# Interface substitutions in a minibinder modelled against MGME1

The starting design is an 86-residue helical minibinder directed at the mitochondrial exonuclease MGME1 (UniProt Q9BQP7).

Starting design: SPLEELLKEIEYLLKAVEWLLKEAEELYKKGDPELALYLARMALDFAEEAARLAEETGNPELIRRAKELIERAKELIEEIERALKK

Target: VPQNWFPIFNPERSDKPNASDPSVPLKIPLQRNVIPSVTRVLQQTMTKQQVFLLERWKQRMILELGEDGFKEYTSNVFLQGKRFHEALESILSPQETLKERDENLLKSGYIESVQHILKDVSGVRALESAVQHETLNYIGLLDCVAEYQGKLCVIDWKTSEKPKPFIQSTFDNPLQVVAYMGAMNHDTNYSFQVQCGLIVVAYKDGSPAHPHFMDAELCSQYWTKWLLRLEEYTEKKKNQ

The two are predicted to dock like this:
Amino acid sequence: VPQNWFPIFNPERSDKPNASDPSVPLKIPLQRNVIPSVTRVLQQTMTKQQVFLLERWKQRMILELGEDGFKEYTSNVFLQGKRFHEALESILSPQETLKERDENLLKSGYIESVQHILKDVSGVRALESAVQHETLNYIGLLDCVAEYQGKLCVIDWKTSEKPKPFIQSTFDNPLQVVAYMGAMNHDTNYSFQVQCGLIVVAYKDGSPAHPHFMDAELCSQYWTKWLLRLEEYTEKKKNQ
Amino acid sequence: SPLEELLKEIEYLLKAVEWLLKEAEELYKKGDPELALYLARMALDFAEEAARLAEETGNPELIRRAKELIERAKELIEEIERALKK
Repeated sequence: VPQNWFPIFNPERSDKPNASDPSVPLKIPLQRNVIPSVTRVLQQTMTKQQVFLLERWKQRMILELGEDGFKEYTSNVFLQGKRFHEALESILSPQETLKERDENLLKSGYIESVQHILKDVSGVRALESAVQHETLNYIGLLDCVAEYQGKLCVIDWKTSEKPKPFIQSTFDNPLQVVAYMGAMNHDTNYSFQVQCGLIVVAYKDGSPAHPHFMDAELCSQYWTKWLLRLEEYTEKKKNQ
Repeated sequence: SPLEELLKEIEYLLKAVEWLLKEAEELYKKGDPELALYLARMALDFAEEAARLAEETGNPELIRRAKELIERAKELIEEIERALKK
């Protein structure tokens, strides 16, 4: 139980997807600052078991691919993820030149993988947009805020080279989403709030993407875990 | 001794798998069967690695423990998969 509990939702904000529909999604720029990012907090508060298992996976990959092969593999995964996010931002932005700009980006298996999800996505409110929690002092860069099947969600896009992701999924993906959600709900750059989350895993071979929907109750449960991780991070930094 | 260090490494791996299964079971109870399934599948993969390493040592207690974790992981995976199809 965290000692300094803070609500994930803001009672002063409307939770309705409503009348202030901007024609262009928000894209708040990420600014340099000294407060920690969500991903840094999560990386530095992994348990010893979590670290051990991730290092074990790395050892297996290095054994199979060699050190140079593993380095190339991780670089390609990073590049493919970056290109996937760029393609999604382009697809979800209102642009007249989409087809010219994105021809190579649109021909990826990852984009094929998410087509059935994109049919259910509408009302895009934010893309690749910075969030900051001014009270809890953390920052993040969320992928997307949009309606999914009629519910406004913070949406996080993940890539996997396998149809059922294994080691490339982090244990903490839901914590990342709710941390962004809680920050956005209390960030003065935003005038609305979001109560649901969606994690979408896209596959390199084009297999149908796997959606992981989190309703408000599940998000609240993960919010409590996020607050504990943030508290742990803060305590570690005090002792440094 | 090198054998003693390998046995300790296998012991740590088995404890990490047990931790992962406990996390998966908790998530399943708390209503996140999809993340629970991912963790259970990861636990199975590492338990199978632990079994292969334990077989190389010939240590019957480590082998038995690894096999028990494999079965526990398989049972959890099957239960979660049934729940997700409903």

All structures and effects described here are computed predictions, untested by experiment.

Binder helix 1 lies across target Phe52 and Leu53. Helix 2 reaches target Phe171 and Pro174 and presents acidic side chains to target Arg56 and Arg60. In the connecting loop, Asp32 hydrogen-bonds to target His212 and Tyr222. Each mutant carries substitutions in the binder and is compared with the parent, the best design so far.

## The two helical faces

In Tyr12→Asp + Ala16→Ser + Glu34→Trp, the first two original residues touch target Phe52, Ala16 also meets target Leu53, and Glu34 rests on target His212. The predicted binding verdict is probably worse. Positions 12 and 16 keep their partners, while Trp34 shifts to target His210. Binder Leu27 and Asp32 lose packing against target Tyr222, a possible cost.

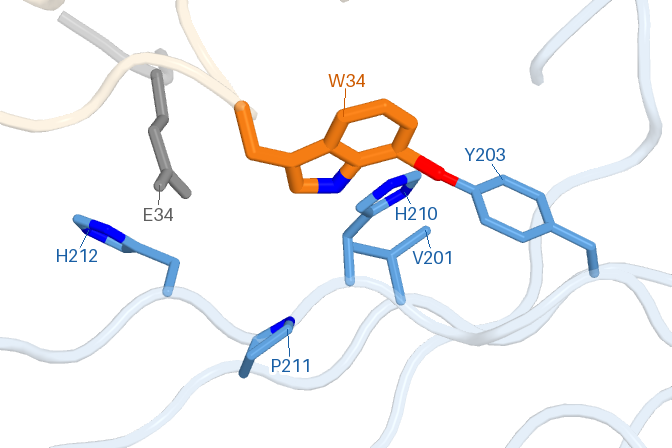
Glu34→Trp near target His210 and His212, with the old side chain gray, the new one orange and target residues blue. The close-ups each come from a single predicted structure, whose polar contacts are dashed; the text goes by what most predictions agree on, which may be fewer bonds.

Ala16→Ile + Tyr38→Trp + Phe46→Leu alters Ala16 again, along with Tyr38 on target Pro165 and Phe46 on target Leu53, Arg56 and Arg60. When it is applied, binding should persist roughly unchanged. Ile16 adds target Gln49 and Trp38 adds target Thr170, but Leu46 reaches neither arginine and Asp45 loses its salt bridge. Gains and losses may cancel.

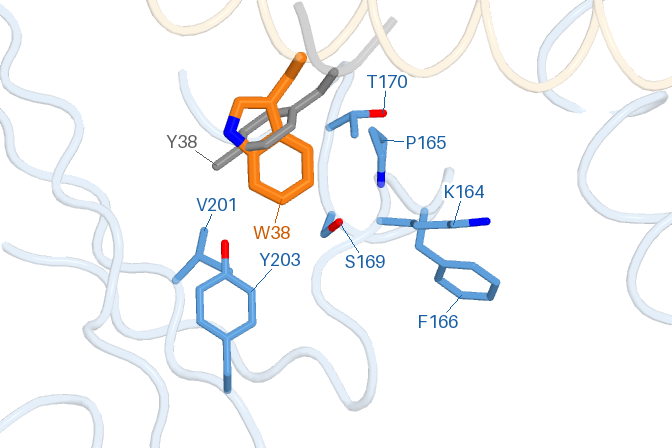
Tyr38→Trp near target Pro165 and Thr170.

Ala16→Ile + Glu23→Leu + Phe46→Leu repeats two of those substitutions and replaces Glu23, which has no steady target contact. Binding-wise, this variant is predicted to be severely impaired. It cannot be placed reliably on the target. The preceding mutant points to Leu23 or the absence of Trp38 as the cause.

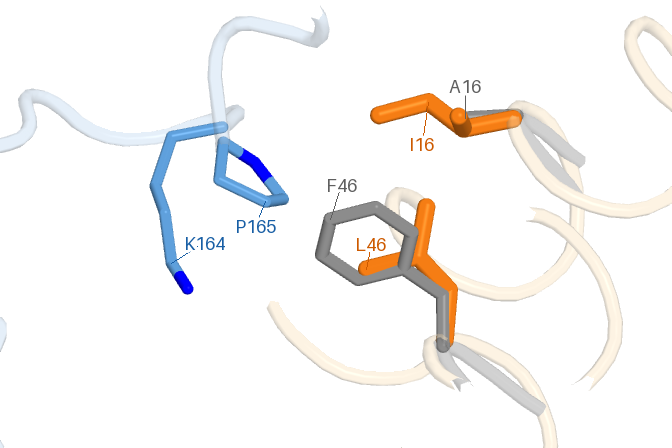
Phe46→Leu and Ala16→Ile, with the parent overlaid on the new pose and target Lys164 and Pro165 drawn.

Glu23→Tyr + Lys30→Arg changes the same glutamate and a lysine that grazes target Leu218 and Gln221. The computed verdict is much worse, again with no dependable binding position. Glu23 may matter indirectly, perhaps through helix stability or charge, but contacts offer no explanation.

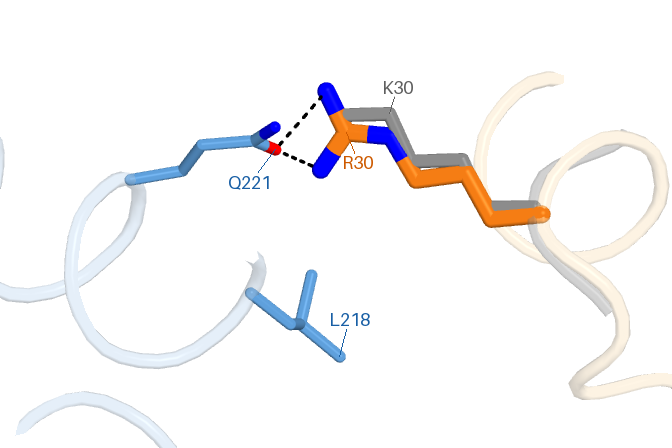
Lys30→Arg near target Leu218 and Gln221, with the parent overlaid on the new pose.

## Helix 2 and its neighbours

Tyr12→Asp + Ala16→Ser + Glu34→Trp + Leu35→Tyr + Tyr38→Leu extends the first mutant to Leu35, on target Pro174, and Tyr38, on target Pro165. With this set, modelled binding should strengthen greatly, and all five substitutions enter the parent. Trp34 spreads over target Val201, His210 and His212. Tyr35 hydrogen-bonds to target Asn173 and meets Pro174 and His212, while Leu38 only brushes target Thr170. The pair at 35 and 38 alone distinguishes this mutant from the first, and plausibly lets the aromatic rings seat better.

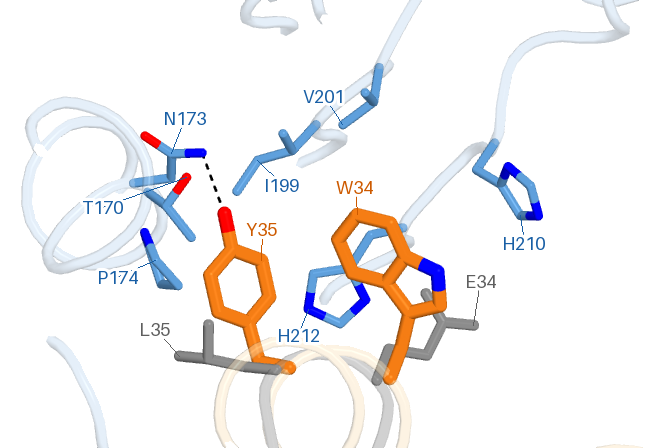
Leu35→Tyr and Glu34→Trp among target Asn173, Pro174, Val201, His210 and His212.

Trp19→Phe + Lys22→Glu + Leu38→Phe replaces a tryptophan lying on target Thr47, Gln49 and Gln50, a lysine without a steady partner, and the lightly engaged Leu38. In predicted binding, the variant is heavily impaired. Phe19 retains only target Gln49, Glu22 stays unengaged, and Phe38 meets target Pro165. Lost packing, charge reversal or the ring at 38 could each contribute.

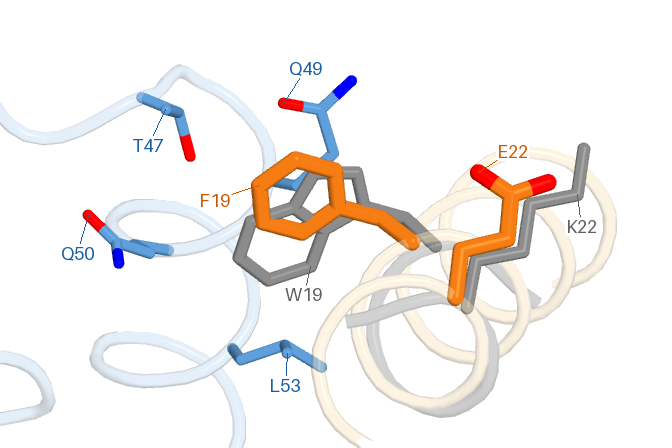
Trp19→Phe and Lys22→Glu with target Thr47, Gln49 and Gln50.

Asp32→Tyr + Phe46→Asp exchanges the loop residue bonded to target His212 and Tyr222 and the ring against target Leu53, Arg56 and Arg60. The modelled verdict is far worse, and no well-defined complex emerges. Losing the loop's hydrogen bonds or putting a charge beside target Leu53 could be responsible.

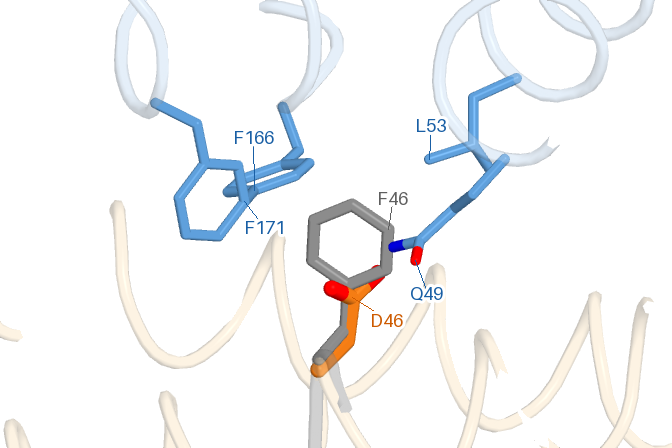
Phe46→Asp with target Leu53, Phe166 and Phe171, the parent being overlaid on the new pose.

## The flanks at target Phe52 and Lys225

In Glu9→Leu + Asp12→Glu, the outgoing Glu9 forms a salt bridge with target Arg56, and Asp12 touches target Phe52. Once both are replaced, binding is expected to strengthen greatly, and this mutant becomes the parent. Leu9 lies against target Phe52 and Arg56, Glu12 stays on that phenylalanine, and Ser16 gains target Gln49. Covering an aromatic ring may be worth more here than an ion pair that competes with water.

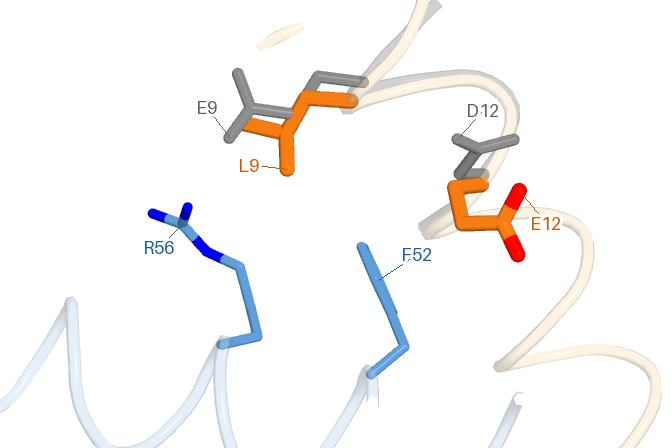
Glu9→Leu and Asp12→Glu beside target Phe52 and Arg56.

Leu3→Lys + Lys30→Met + Leu39→Met changes two leucines lacking steady contacts in this parent and a lysine near the like charge of target Lys225. Binding-wise, the variant is predicted to be essentially unchanged. Met30 nestles against target Gln221, Tyr222 and Lys225, with a backbone hydrogen bond to Gln221. Met39 reaches target Phe171, and Lys3 remains free. Binder Trp34 loses target Val201, which may help offset these gains.

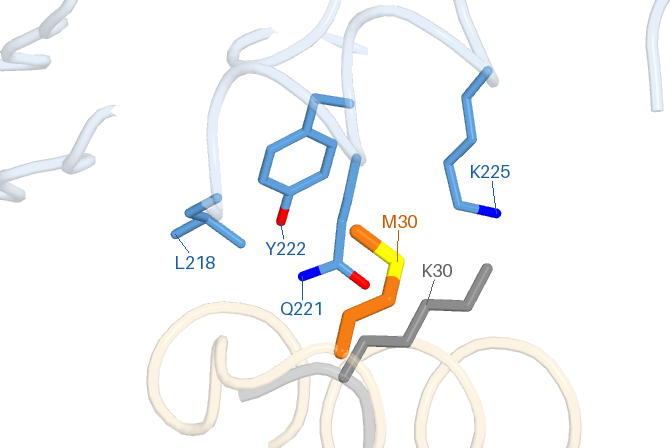
Lys30→Met beside target Gln221, Tyr222 and Lys225.

Tyr35→Phe + Leu38→Trp + Glu49→Asp involves Tyr35 on target Pro174 and His212, Leu38 skimming target Phe166, and Glu49 paired with target Arg56 and Arg60. The predicted verdict is steady. Phe35 contacts target Phe171 and Pro174, Trp38 makes only glancing contacts, and Asp49 keeps both salt bridges. The relevant chemistry appears preserved.

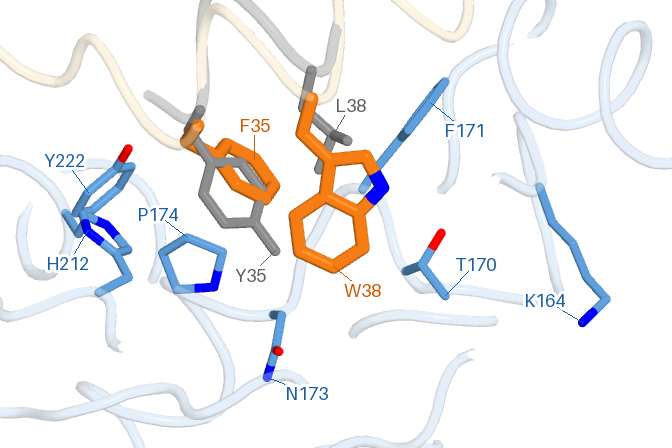
Tyr35→Phe and Leu38→Trp near target Thr170, Phe171 and Pro174.

Leu9→Asp + Glu12→Asp + Leu38→Phe alters two residues on target Phe52 and the leucine near target Phe166. With these applied, computed binding should weaken sharply. Asp9 forms a salt bridge with target Arg56 but leaves target Phe52, which Asp12 still touches. Phe38 meets target Pro165 and Thr170. The result fits a preference for nonpolar packing at 9, although Asp12 or Phe38 may share the blame.

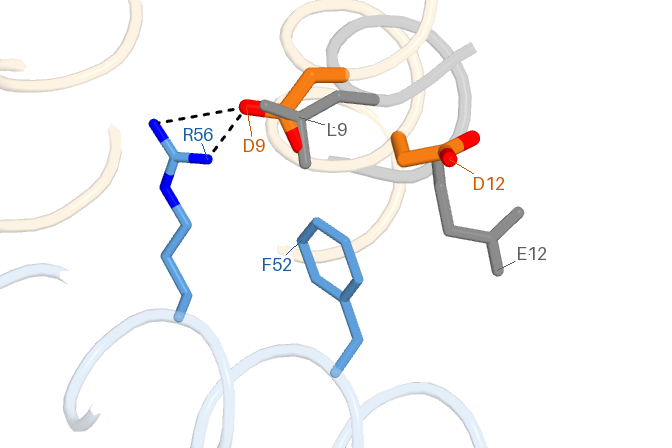
Leu9→Asp and Glu12→Asp beside target Phe52 and Arg56.

Glu12→Thr + Lys30→Met + Leu38→Trp + Glu49→Asp revisits residues facing target Phe52, Lys225, Phe166 and the arginine pair, respectively. In modelled binding, the variant is about level with the parent. Thr12 and Asp49 keep their partners, Met30 sits as before, and Trp38 reaches target Phe166, Val201 and Tyr203. Binder Trp34 loses target Val201 and Tyr35 loses target His212, so the large rings may compete for space.

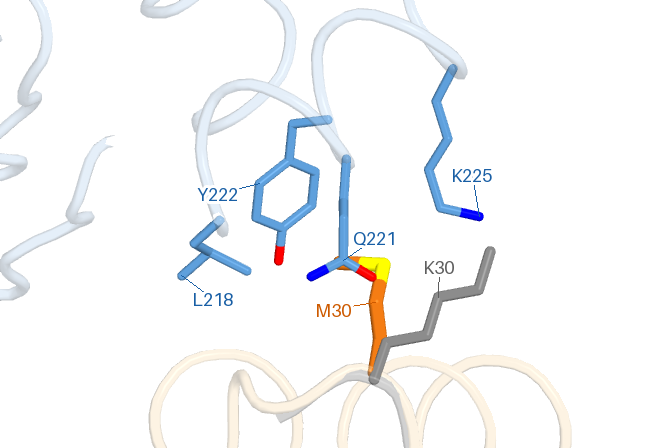
Lys30→Met with target Leu218, Gln221, Tyr222 and Lys225.

Lys30→Met + Tyr35→Phe + Glu49→Asp replaces the residues beside target Lys225, Pro174 and the arginine pair. The predicted verdict is slightly improved, and all three pass into the parent. Met30 again engages target Gln221, Tyr222 and Lys225, Phe35 holds target Pro174, and Asp49 bridges both arginines. Binder Trp19 gains target Leu53, and Leu20 gains target Phe171. Relieving charge repulsion without disturbing Trp34 may explain the small gain, though no substitution is isolated.

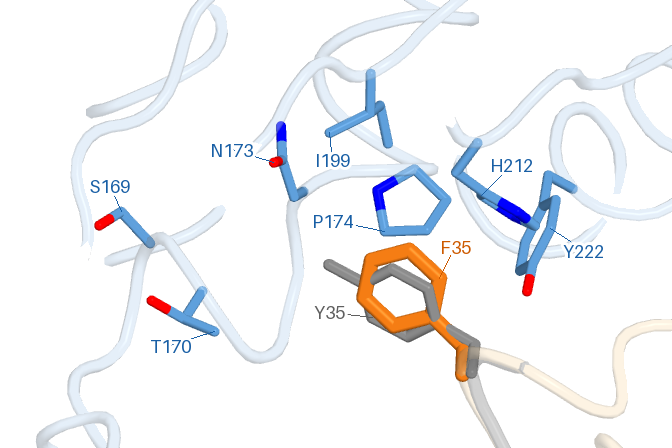
Tyr35→Phe near target Asn173, Pro174 and His212.

## The middle of helix 1

Trp19→Thr replaces a ring spanning target Thr47, Gln49, Gln50, Leu53 and Phe171. When it is applied, binding is expected to stay about the same. Thr19 keeps only target Gln49, while binder Leu38 gains target Pro165 and Thr170. Either helix 2 compensates or the tryptophan contributes less than its footprint suggests.

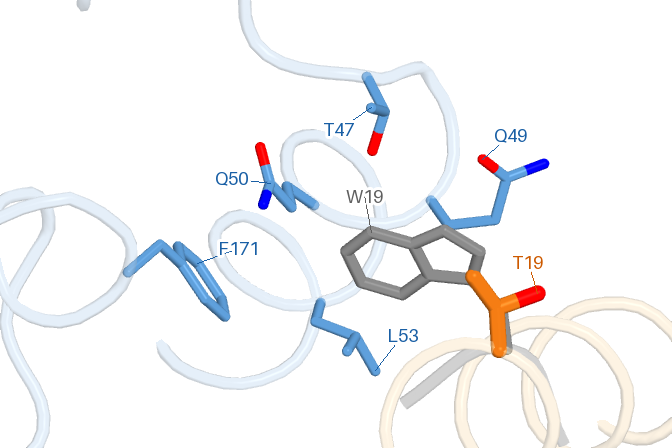
Trp19→Thr among target Thr47, Gln49, Gln50, Leu53 and Phe171.

Glu12→Ile changes an acidic residue resting on target Phe52. Binding-wise, the variant is modelled as little changed. Ile12 touches the same ring, while binder Ser16 loses it. Nonpolar character at 12 apparently adds little.

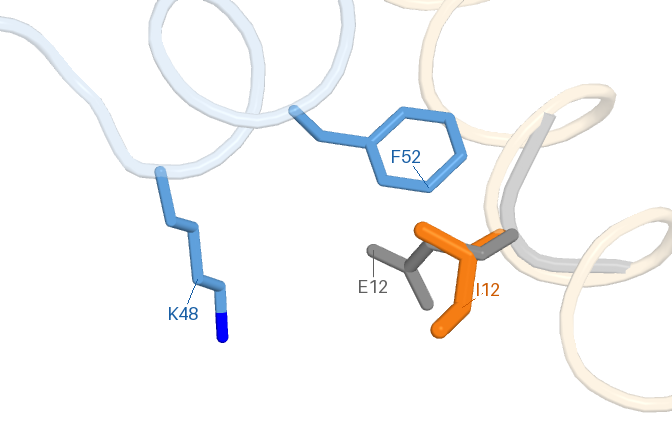
Glu12→Ile beside target Lys48 and Phe52.

## The whole interface

The best design carries Glu9→Leu + Tyr12→Glu + Ala16→Ser + Lys30→Met + Glu34→Trp + Leu35→Phe + Tyr38→Leu + Glu49→Asp. It is predicted to bind far better than the starting design, with a confidently modelled interface.

Final design: SPLEELLKLIEELLKSVEWLLKEAEELYKMGDPWFALLLARMALDFAEDAARLAEETGNPELIRRAKELIERAKELIEEIERALKK

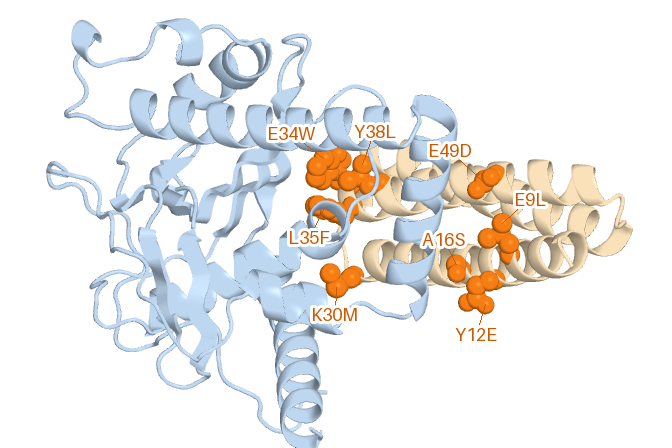
The final complex, with the target pale blue, the binder pale orange and side chains that differ from the start as orange spheres.

The predictions favor aromatic residues at binder positions 34 and 35, covering target Val201, His210, His212 and Pro174, together with leucine at 38. They also favor leucine at 9 against target Phe52 and, more tentatively, methionine at 30 beside target Lys225. All these preferences are inferred from combined substitutions. The best design retains Asp32 for hydrogen bonding, a hydrophobic residue at 46 on target Leu53, and acids at 45 and 49 facing the target arginines. Position 12 tolerates glutamate, threonine or isoleucine, and position 19 accepts threonine.

The predictions argue against acidic residues at 9, hydrophobic or aromatic replacements for Glu23, phenylalanine at 38, and losing Asp32 and Phe46 together, although none of the individual substitutions is examined alone.